Interviewer: How does a small helical binder hold on to a run of beta strands where greasy side chains lie among serines and threonines, with acidic loops at the edges? That is the problem posed by this site on a porin family protein from Vibrio.

The target sequence is: MNKKLLAALVAAVSFQAVGTENVDVQQAERGYLENGWYLGADIIDTDLVSDEDGTKSNEVSSTSASVSLGYNFKIIEDFIVGIEAEFVDYGKFDLVYSSDSSIKASTDIYALSLNLKPKYFVSGSKFYLGALFGVGTYKTDLDAEVVVNQLVKSRISQSRSDTGFSYGAEMGYAINNNWFVNGGYRVTNVDVDGADIDMDTLFLGIDYKF

The starting minibinder is: GAYRQAYRKLLKEFPEYKNSPEINIFQHIAVITPDGDDPESLKFADIIYEQLEKELEKKKAAQ

Co-folded model of the target and the binder:
């Protein structure tokens, strides 16, 4: 082996180790608590109910996914707060009414949310309990049709965006300093001109912390 | 908007059917659909109201 190449490799490893040591020694042991960016991805299962003046629709369910980018702030040992931007595909919610005529409604919901996520690591462990508080913009795409005597009599397509508020709880586990698994539930309310779309979401996912 | 006004009119006409599939699907559409001043929205609201009223009248007559 060339001595100059070996020296370059030792220097590169030493420089990398020095860069790593600029990080708190505590990060080497419990680095999952330290300040840093993270990326997340979740599988979600959502139940949707609409509510107009106290009259609720039946539940409609969908399974979908979300992705997130956030930053964790260490507040004290065992307690961190994440600030997170999340893009959520809530999925497609289909209702069908069939009798002498049929009515079909298909609703797609997407959201861009900003979440505040306090996380408490229980008794110095890798296990945490947390909450979620979010606000976001919710894009709803409705496609509906009425069919009479096997002929499409009318059809509508509409898009709208509305502000929504979420809160929930999660639990998670720091597999190591970089990888987390987590899951929980949240409730979301989207105010649509005085009516409500209510969504209850179960989620399960992973985070990668840099 | 036109959808919520039509939905509320149907519910007032058939309050005993508030939990029916007819009212349920109309309510869902009415909550999500924006205020409809355009002719296409007014037409759809009229058509869906007419069809669901017709279905609920049939149910009421069969009681």
């Amino acid at each position: 082996m060339n001595k100059k190449l070996l020296a370059a490799l030792v220097a590169a490893v030493s420089f990398q180790a020095v860069g790593t040591e600029n990080v708190d020694v505590q990060q080497a042991e419990r680095g999952y608590l330290e300040n840093g960016w993270y990326l997340g991805a979740d599988i979600i299962d959502t139940d949707l109910v609409s509510d107009e003046d106290g009259t609720k629709s039946n539940e409609v369910s969908s399974t979908s996914a979300s992705v997130s980018l956030g930053y964790n702030f260490k507040i004290i040992e065992d307690f961190i707060v994440g600030i997170e931007a999340e893009f959520v595909d809530y999925g497609k919610f289909d209702l069908v009414y069939s009798s002498d005529s049929s009515i079909k409604a298909s609703t797609d919901i997407y959201a861009l949310s900003l979440n505040l996520k306090p996380k408490y690591f229980v008794s110095g462990s890798k296990f945490y309990l947390g909450a979620l508080f979010g606000v976001g913009t919710y894009k709803t795409d409705l496609d509906a049709e009425v069919v009479v005597n096997q002929l499409v009599k009318s059809r509508i397509s509409q898009s709208r965006s509305d502000t929504g508020f979420s809160y929930g709880a999660e639990m998670g586990y720091a597999i190591n300093n970089n990888w987390f698994v987590n899951g929980g539930y949240r409730v979301t309310n989207v105010d649509v001109d005085g009516a409500d779309i209510d969504m209850d979401t179960l989620f399960l996912g992973i985070d990668y912390k840099f | 908007g036109a959808y919520r006004q039509a939905y509320r009119k149907l519910l007032k006409e058939f309050p005993e059917y508030k939990n029916s599939p007819e009212i349920n699907i109309f309510q869902h559409i009415a909550v999500i659909t924006p205020d409809g001043d355009d002719p296409e929205s007014l037409k759809f609201a009229d058509i869906i109201y007419e069809q669901l009223e017709k279905e609920l009248e049939k149910k009421k007559a069969a009681q």

Designer: It has to match that mixed chemistry patch by patch. All structures and outcomes here are computed predictions, with nothing measured at the bench. Each variant is compared with the template, the best design so far.

Interviewer: What happens with the binder swap isoleucine 32 to phenylalanine?

Designer: Ile32, in helix 2, rests on the target's Thr107, Thr140 and Leu142. The variant ranks far better and becomes the template. Phe32 keeps those partners and also reaches target Ile109 and Ile197, so the larger ring probably fills a hydrophobic patch that isoleucine only partly covers.

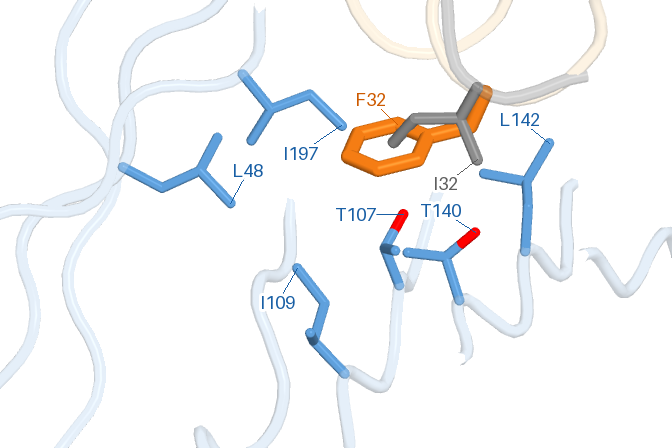
Isoleucine 32 to phenylalanine, with the old side chain gray, the new one orange, and target residues including Thr107, Ile109, Leu142 and Ile197 blue. These views use one predicted model apiece and draw its polar contacts as dashes; some don't hold up in repeat predictions, and the text doesn't count them.

Interviewer: And glutamine 27 to asparagine, with histidine 28 to arginine?

Designer: Both are in helix 2. Gln27 hydrogen-bonds to the backbone of target Thr55, while His28 lies against target Leu95 and hydrogen-bonds to Thr107. The pair is predicted to be very harmful. Asn27 keeps the backbone bond, but Arg28 trades Thr107 for the backbone of target Asn58 and Leu95. That trade may be the cost, though the two effects can't be separated.

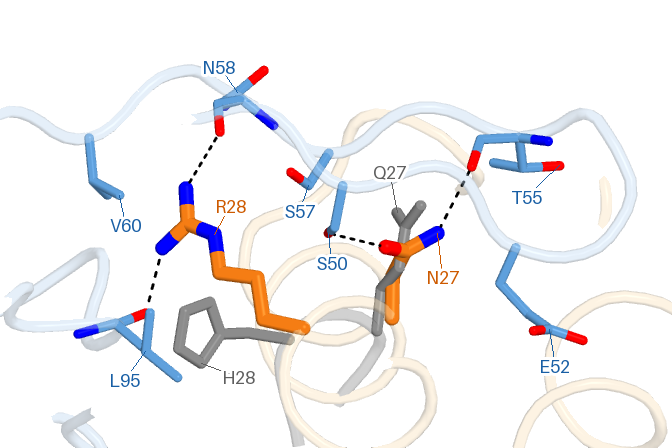
Glutamine 27 to asparagine and histidine 28 to arginine, near target Thr55, Ser57, Asn58 and Leu95.

Interviewer: What about isoleucine 29 to tyrosine plus phenylalanine 32 to histidine?

Designer: Ile29, also in helix 2, touches target Ala105 and Ala144, and Phe32 covers its hydrophobic patch. This variant ranks far worse. The binder has no reliable predicted placement, so there are no new contacts to explain why.

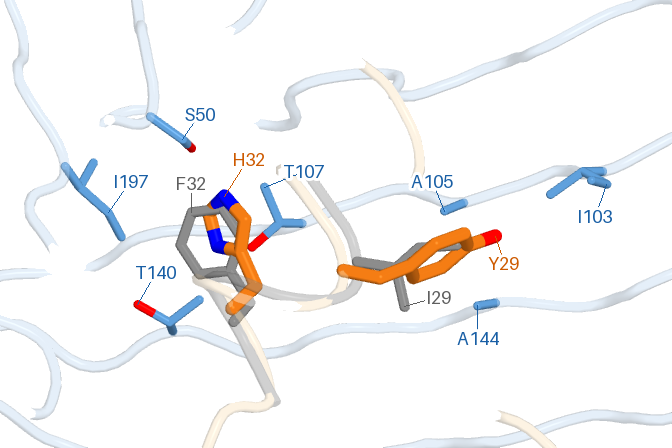
Isoleucine 29 to tyrosine and phenylalanine 32 to histidine, with target Ala105, Thr107, Ala144 and Ile197.

Interviewer: How does aspartate 35 to threonine fare?

Designer: Asp35, in the loop after helix 2, forms a salt bridge with target Arg160 but also sits near the negative Asp193. The swap ranks worse. Thr35 hydrogen-bonds to target Gln158 instead, which suggests that the salt bridge is worth more than relief from the like charge.

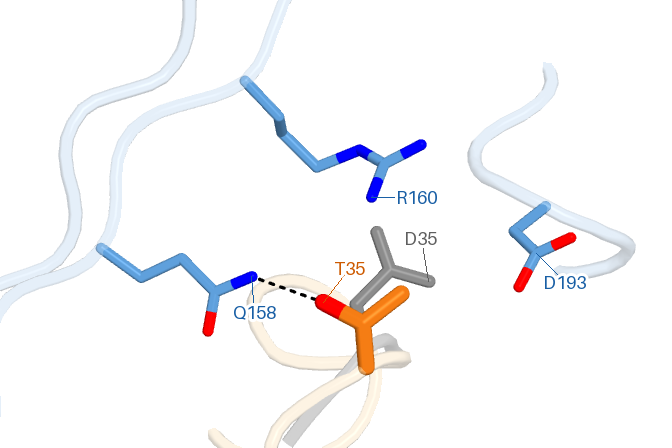
Aspartate 35 to threonine, beside target Gln158, Arg160 and Asp193.

Interviewer: And histidine 28 to glutamine, alone?

Designer: His28 spans target Leu95 and Thr107, and replacing it is predicted to be very harmful. Gln28 still touches Leu95, but its hydrogen bond goes to target Ser57. Polarity alone seems insufficient, perhaps because the rigid histidine ring holds its nitrogen where Thr107 can meet it.

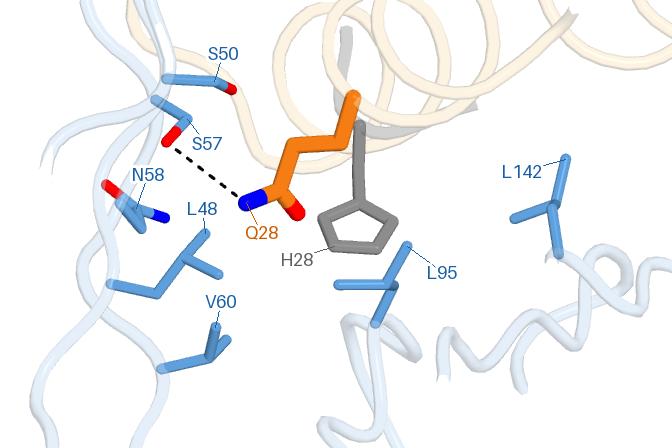
Histidine 28 to glutamine, among target Ser50, Ser57, Asn58 and Leu95.

Interviewer: Suppose phenylalanine 32 to threonine comes with aspartate 35 to phenylalanine?

Designer: Phe32 reaches from target Thr107 to Ile197, and Asp35 pairs with target Arg160. Together the swaps rank far worse. Thr32 retains only Thr107, while Phe35 just grazes target Gln158. Losing hydrophobic cover and losing the salt bridge probably both contribute.

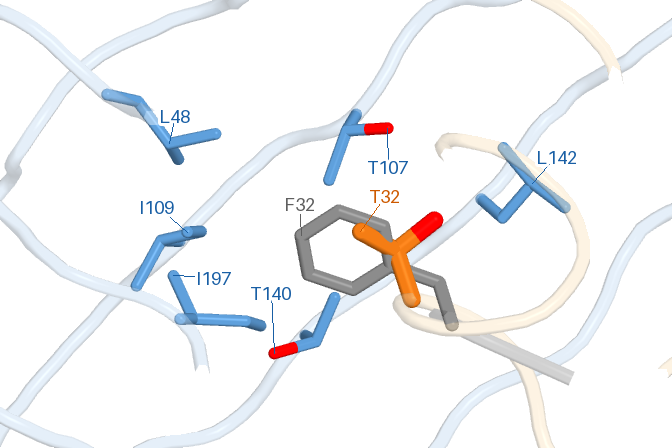
Phenylalanine 32 to threonine, with target Thr107, Ile109, Leu142 and Ile197.

Interviewer: What of arginine 4 to histidine with histidine 28 to tryptophan?

Designer: Arg4, in helix 1, makes a salt bridge with target Glu52 and hydrogen-bonds to the backbone of Val192 and Asp193. His28 has its bond to target Thr107. The combination is predicted to be harmful. His4 keeps only a hydrogen bond to Glu52. Trp28 spreads over target Leu48, Val60, Leu95 and their neighbors and bonds to Asn58, but loses Thr107. The broader contact apparently can't repay the lost bonds.

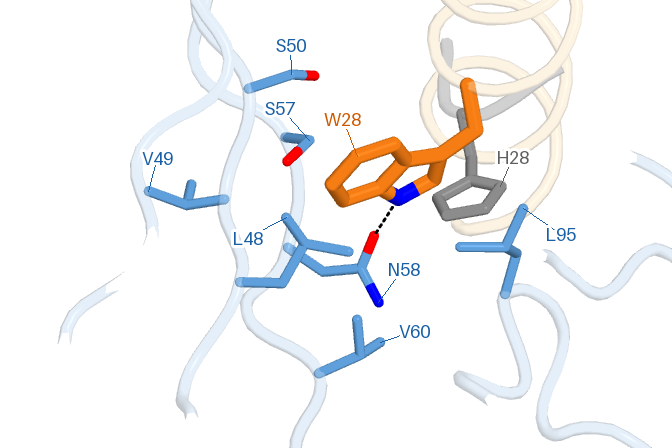
Histidine 28 to tryptophan, with target Leu48, Asn58, Val60 and Leu95.

Interviewer: And arginine 4 to phenylalanine?

Designer: Arg4 links target Glu52 with the backbone of Val192 and Asp193. With this single swap, the design ranks worse. Phe4 leans on target Glu52 and Ala195, but its ring offers neither charge nor hydrogen-bond donors, which these acidic loops seem to favor.

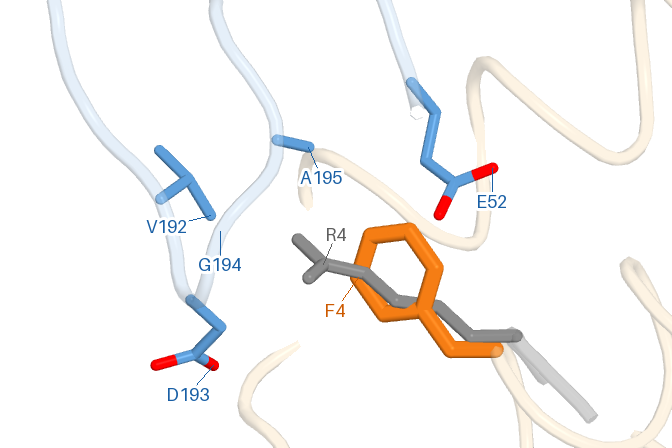
Arginine 4 to phenylalanine, near target Glu52, Val192, Asp193 and Ala195.

Interviewer: How about phenylalanine 44 to asparagine with glutamine 51 to valine?

Designer: Both are in helix 3. Phe44 lies across target residues Ala144 to Val146 and Ser154 to Ile156, while Gln51 hydrogen-bonds to target Ser101 and touches Val148. The pair is predicted to be helpful, and both swaps enter the template. Asn44 hydrogen-bonds to Ser154 and still touches Ile156, while Val51 only brushes the target. A small polar group may suit the serine's hydroxyl, but neither swap can take the credit alone.

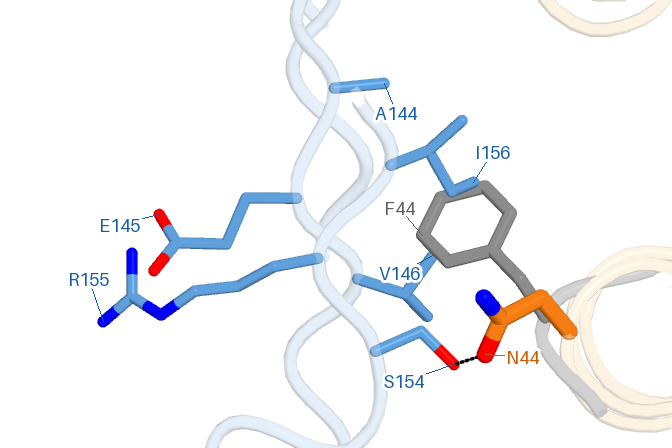
Phenylalanine 44 to asparagine, over target Ala144, Val146, Ser154 and Ile156.

Interviewer: What does leucine 52 to histidine do?

Designer: Binder Leu52, in helix 3, nestles against target Tyr97 and Ile103. The variant ranks worse. His52 merely skims Ile103, and binder Pro21 and Glu22 lose Tyr97 too, although contacts appear at target Thr55 and Lys56. The leucine probably supports a cluster around the tyrosine that a more polar ring can't maintain.

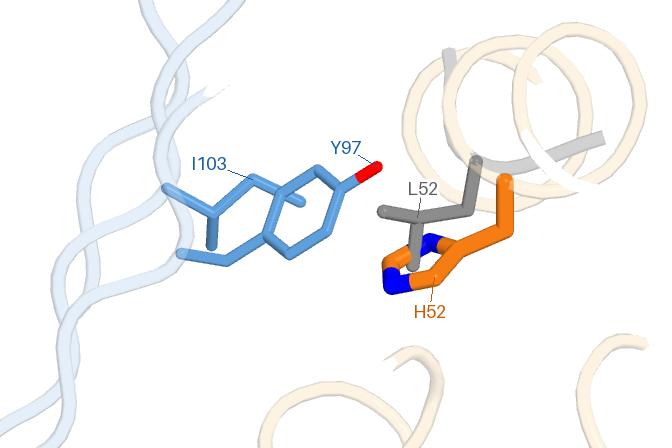
Leucine 52 to histidine, beside target Tyr97 and Ile103.

Interviewer: And valine 31 to tyrosine with aspartate 35 to histidine?

Designer: Val31, in helix 2, sits among target Ser50, Glu52, Ala195 and Ile197, and Asp35 holds its salt bridge to target Arg160. These swaps are predicted to be harmful. Tyr31 keeps valine's partners and adds hydrogen bonds to the backbone of target Asp51 and Glu52, but His35 makes only faint contact. The lost salt bridge may outweigh those gains, though tyrosine's own effect is unknown.

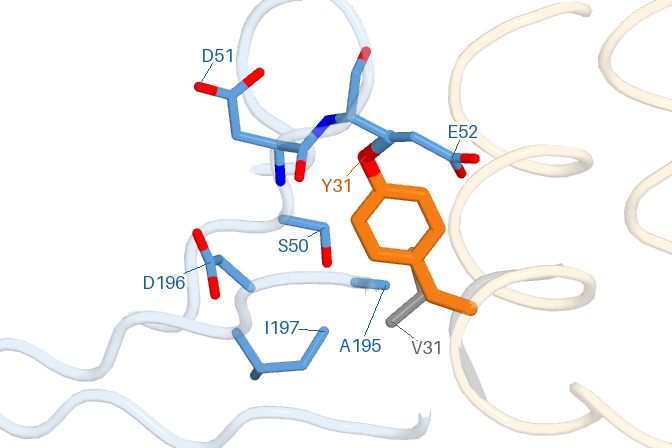
Valine 31 to tyrosine, with target Ser50, Asp51, Glu52, Ala195 and Ile197.

Interviewer: Where does tyrosine 7 to phenylalanine with glutamate 53 to lysine land?

Designer: Tyr7, in helix 1, touches target Glu52, while binder Glu53, in helix 3, has no consistent partner on the target. The variant ranks about the same, so the template stays. Phe7 still touches Glu52 and Lys53 remains unengaged, suggesting that the ring makes this contact without needing the hydroxyl.

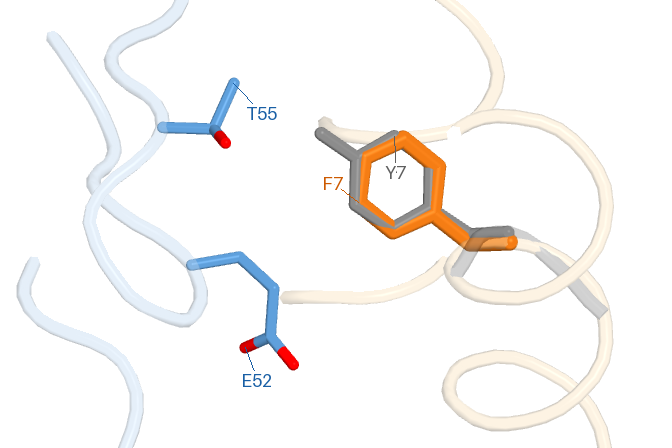
Tyrosine 7 to phenylalanine, near target Glu52 and Thr55.

Interviewer: What if tyrosine 7 to phenylalanine comes with arginine 8 to lysine?

Designer: These helix 1 neighbors both meet target Glu52, Arg8 through a salt bridge. The pair is predicted to be harmless, and isn't carried forward. Phe7 holds its contact, and Lys8 pairs with both target Glu52 and Asp53. Either positive side chain seems to serve.

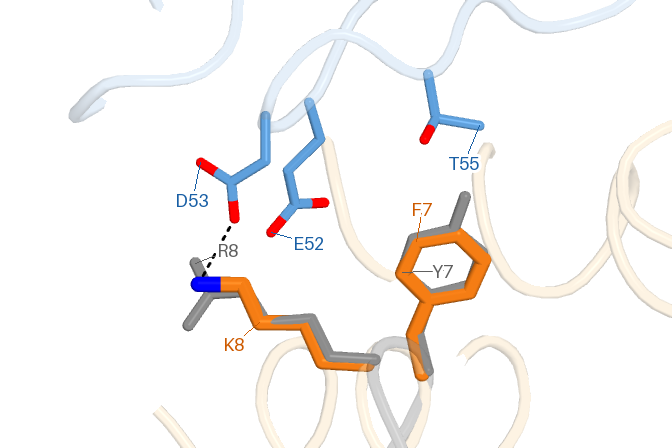
Tyrosine 7 to phenylalanine and arginine 8 to lysine, with target Glu52, Asp53 and Thr55.

Interviewer: And leucine 11 to tyrosine?

Designer: Leu11, in helix 1, rests against target Thr55. The ranking is essentially unchanged, and leucine stays. Tyr11 hardly reaches that threonine, so this contact probably contributes little.

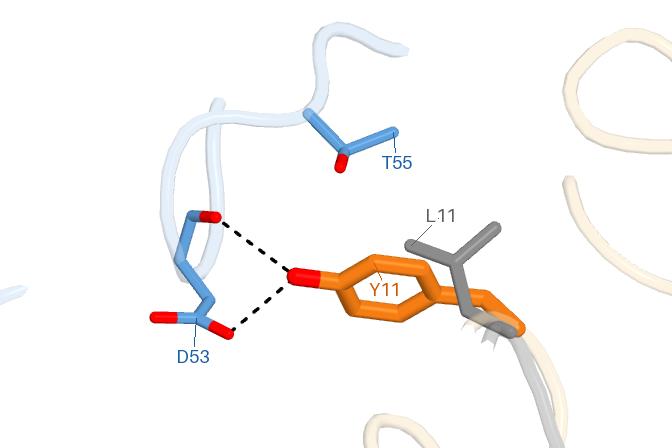
Leucine 11 to tyrosine, near target Asp53 and Thr55.

Interviewer: How does isoleucine 29 to valine compare?

Designer: Ile29 covers target Ala105 and Ala144. Shortening it is predicted to be harmless, with no gain to alter the template. Val29 lightly touches both alanines, along with target Leu142 and Ile156. A similar branched, nonpolar side chain appears to be enough.

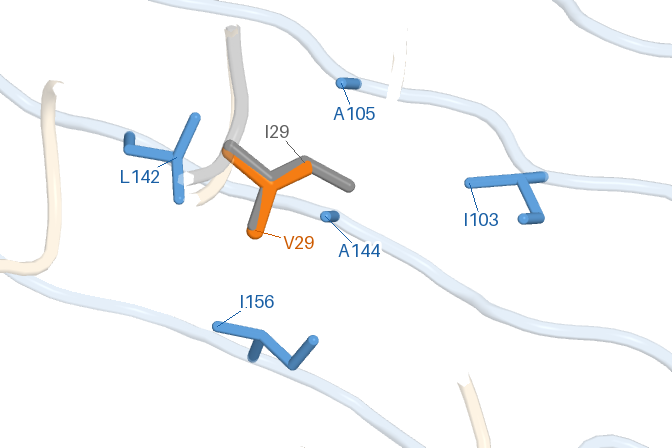
Isoleucine 29 to valine, among target Ala105, Leu142, Ala144 and Ile156.

Interviewer: What about glutamate 55 to aspartate?

Designer: Binder Glu55, in helix 3, lies against target Tyr97 and hydrogen-bonds to Ser99. This swap ranks better and joins the template. Asp55 hydrogen-bonds to both residues, probably because the shorter side chain places its carboxylate within reach of both hydroxyls.

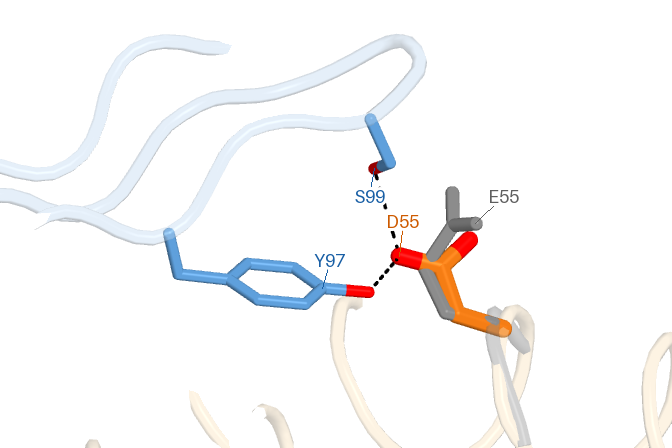
Glutamate 55 to aspartate, beside target Tyr97 and Ser99.

Interviewer: Which design comes out best overall?

Designer: The one combining isoleucine 32 to phenylalanine, phenylalanine 44 to asparagine, glutamine 51 to valine and glutamate 55 to aspartate. It ranks far better than the start, and its interface is predicted with confidence.

Its sequence is: GAYRQAYRKLLKEFPEYKNSPEINIFQHIAVFTPDGDDPESLKNADIIYEVLEKDLEKKKAAQ

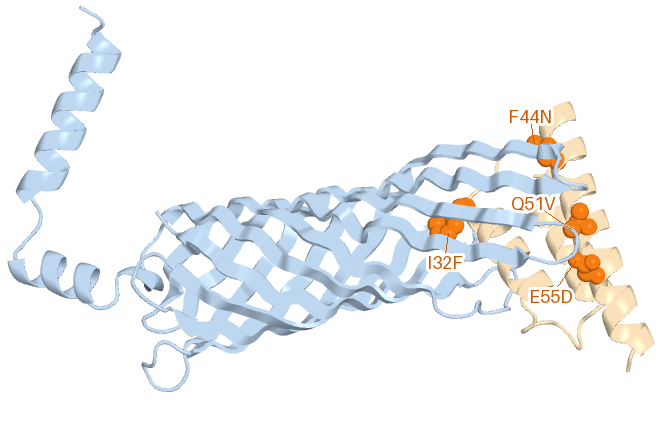
The whole final complex, with the target pale blue, the binder pale orange, and side chains that differ from the start as orange spheres.

Interviewer: So what does this target want from a binder?

Designer: The predictions favor an interface centered on helix 2. Binder position 32 does best with a large hydrophobic ring reaching target Ile109 and Ile197, and position 28 with a histidine bonded to target Thr107. At position 29, either isoleucine or valine serves.

Around that center, they favor complementary charges: binder Arg4 toward target Glu52 and the backbone of Val192 and Asp193, arginine or lysine at position 8, and binder Asp35 toward target Arg160. In helix 3, they favor a nonpolar Leu52 and a short, acidic Asp55 around target Tyr97, plus binder Asn44 and Val51 as a pair. Binder positions 7, 11 and 53 tolerate the swaps tried.

They argue against shrinking position 32 or making it polar, replacing His28, putting histidine at position 52, or removing the charges at positions 4 and 35. Extra contact from a bulky side chain is no assurance of better predicted binding when the same variant gives up a well-placed hydrogen bond or salt bridge.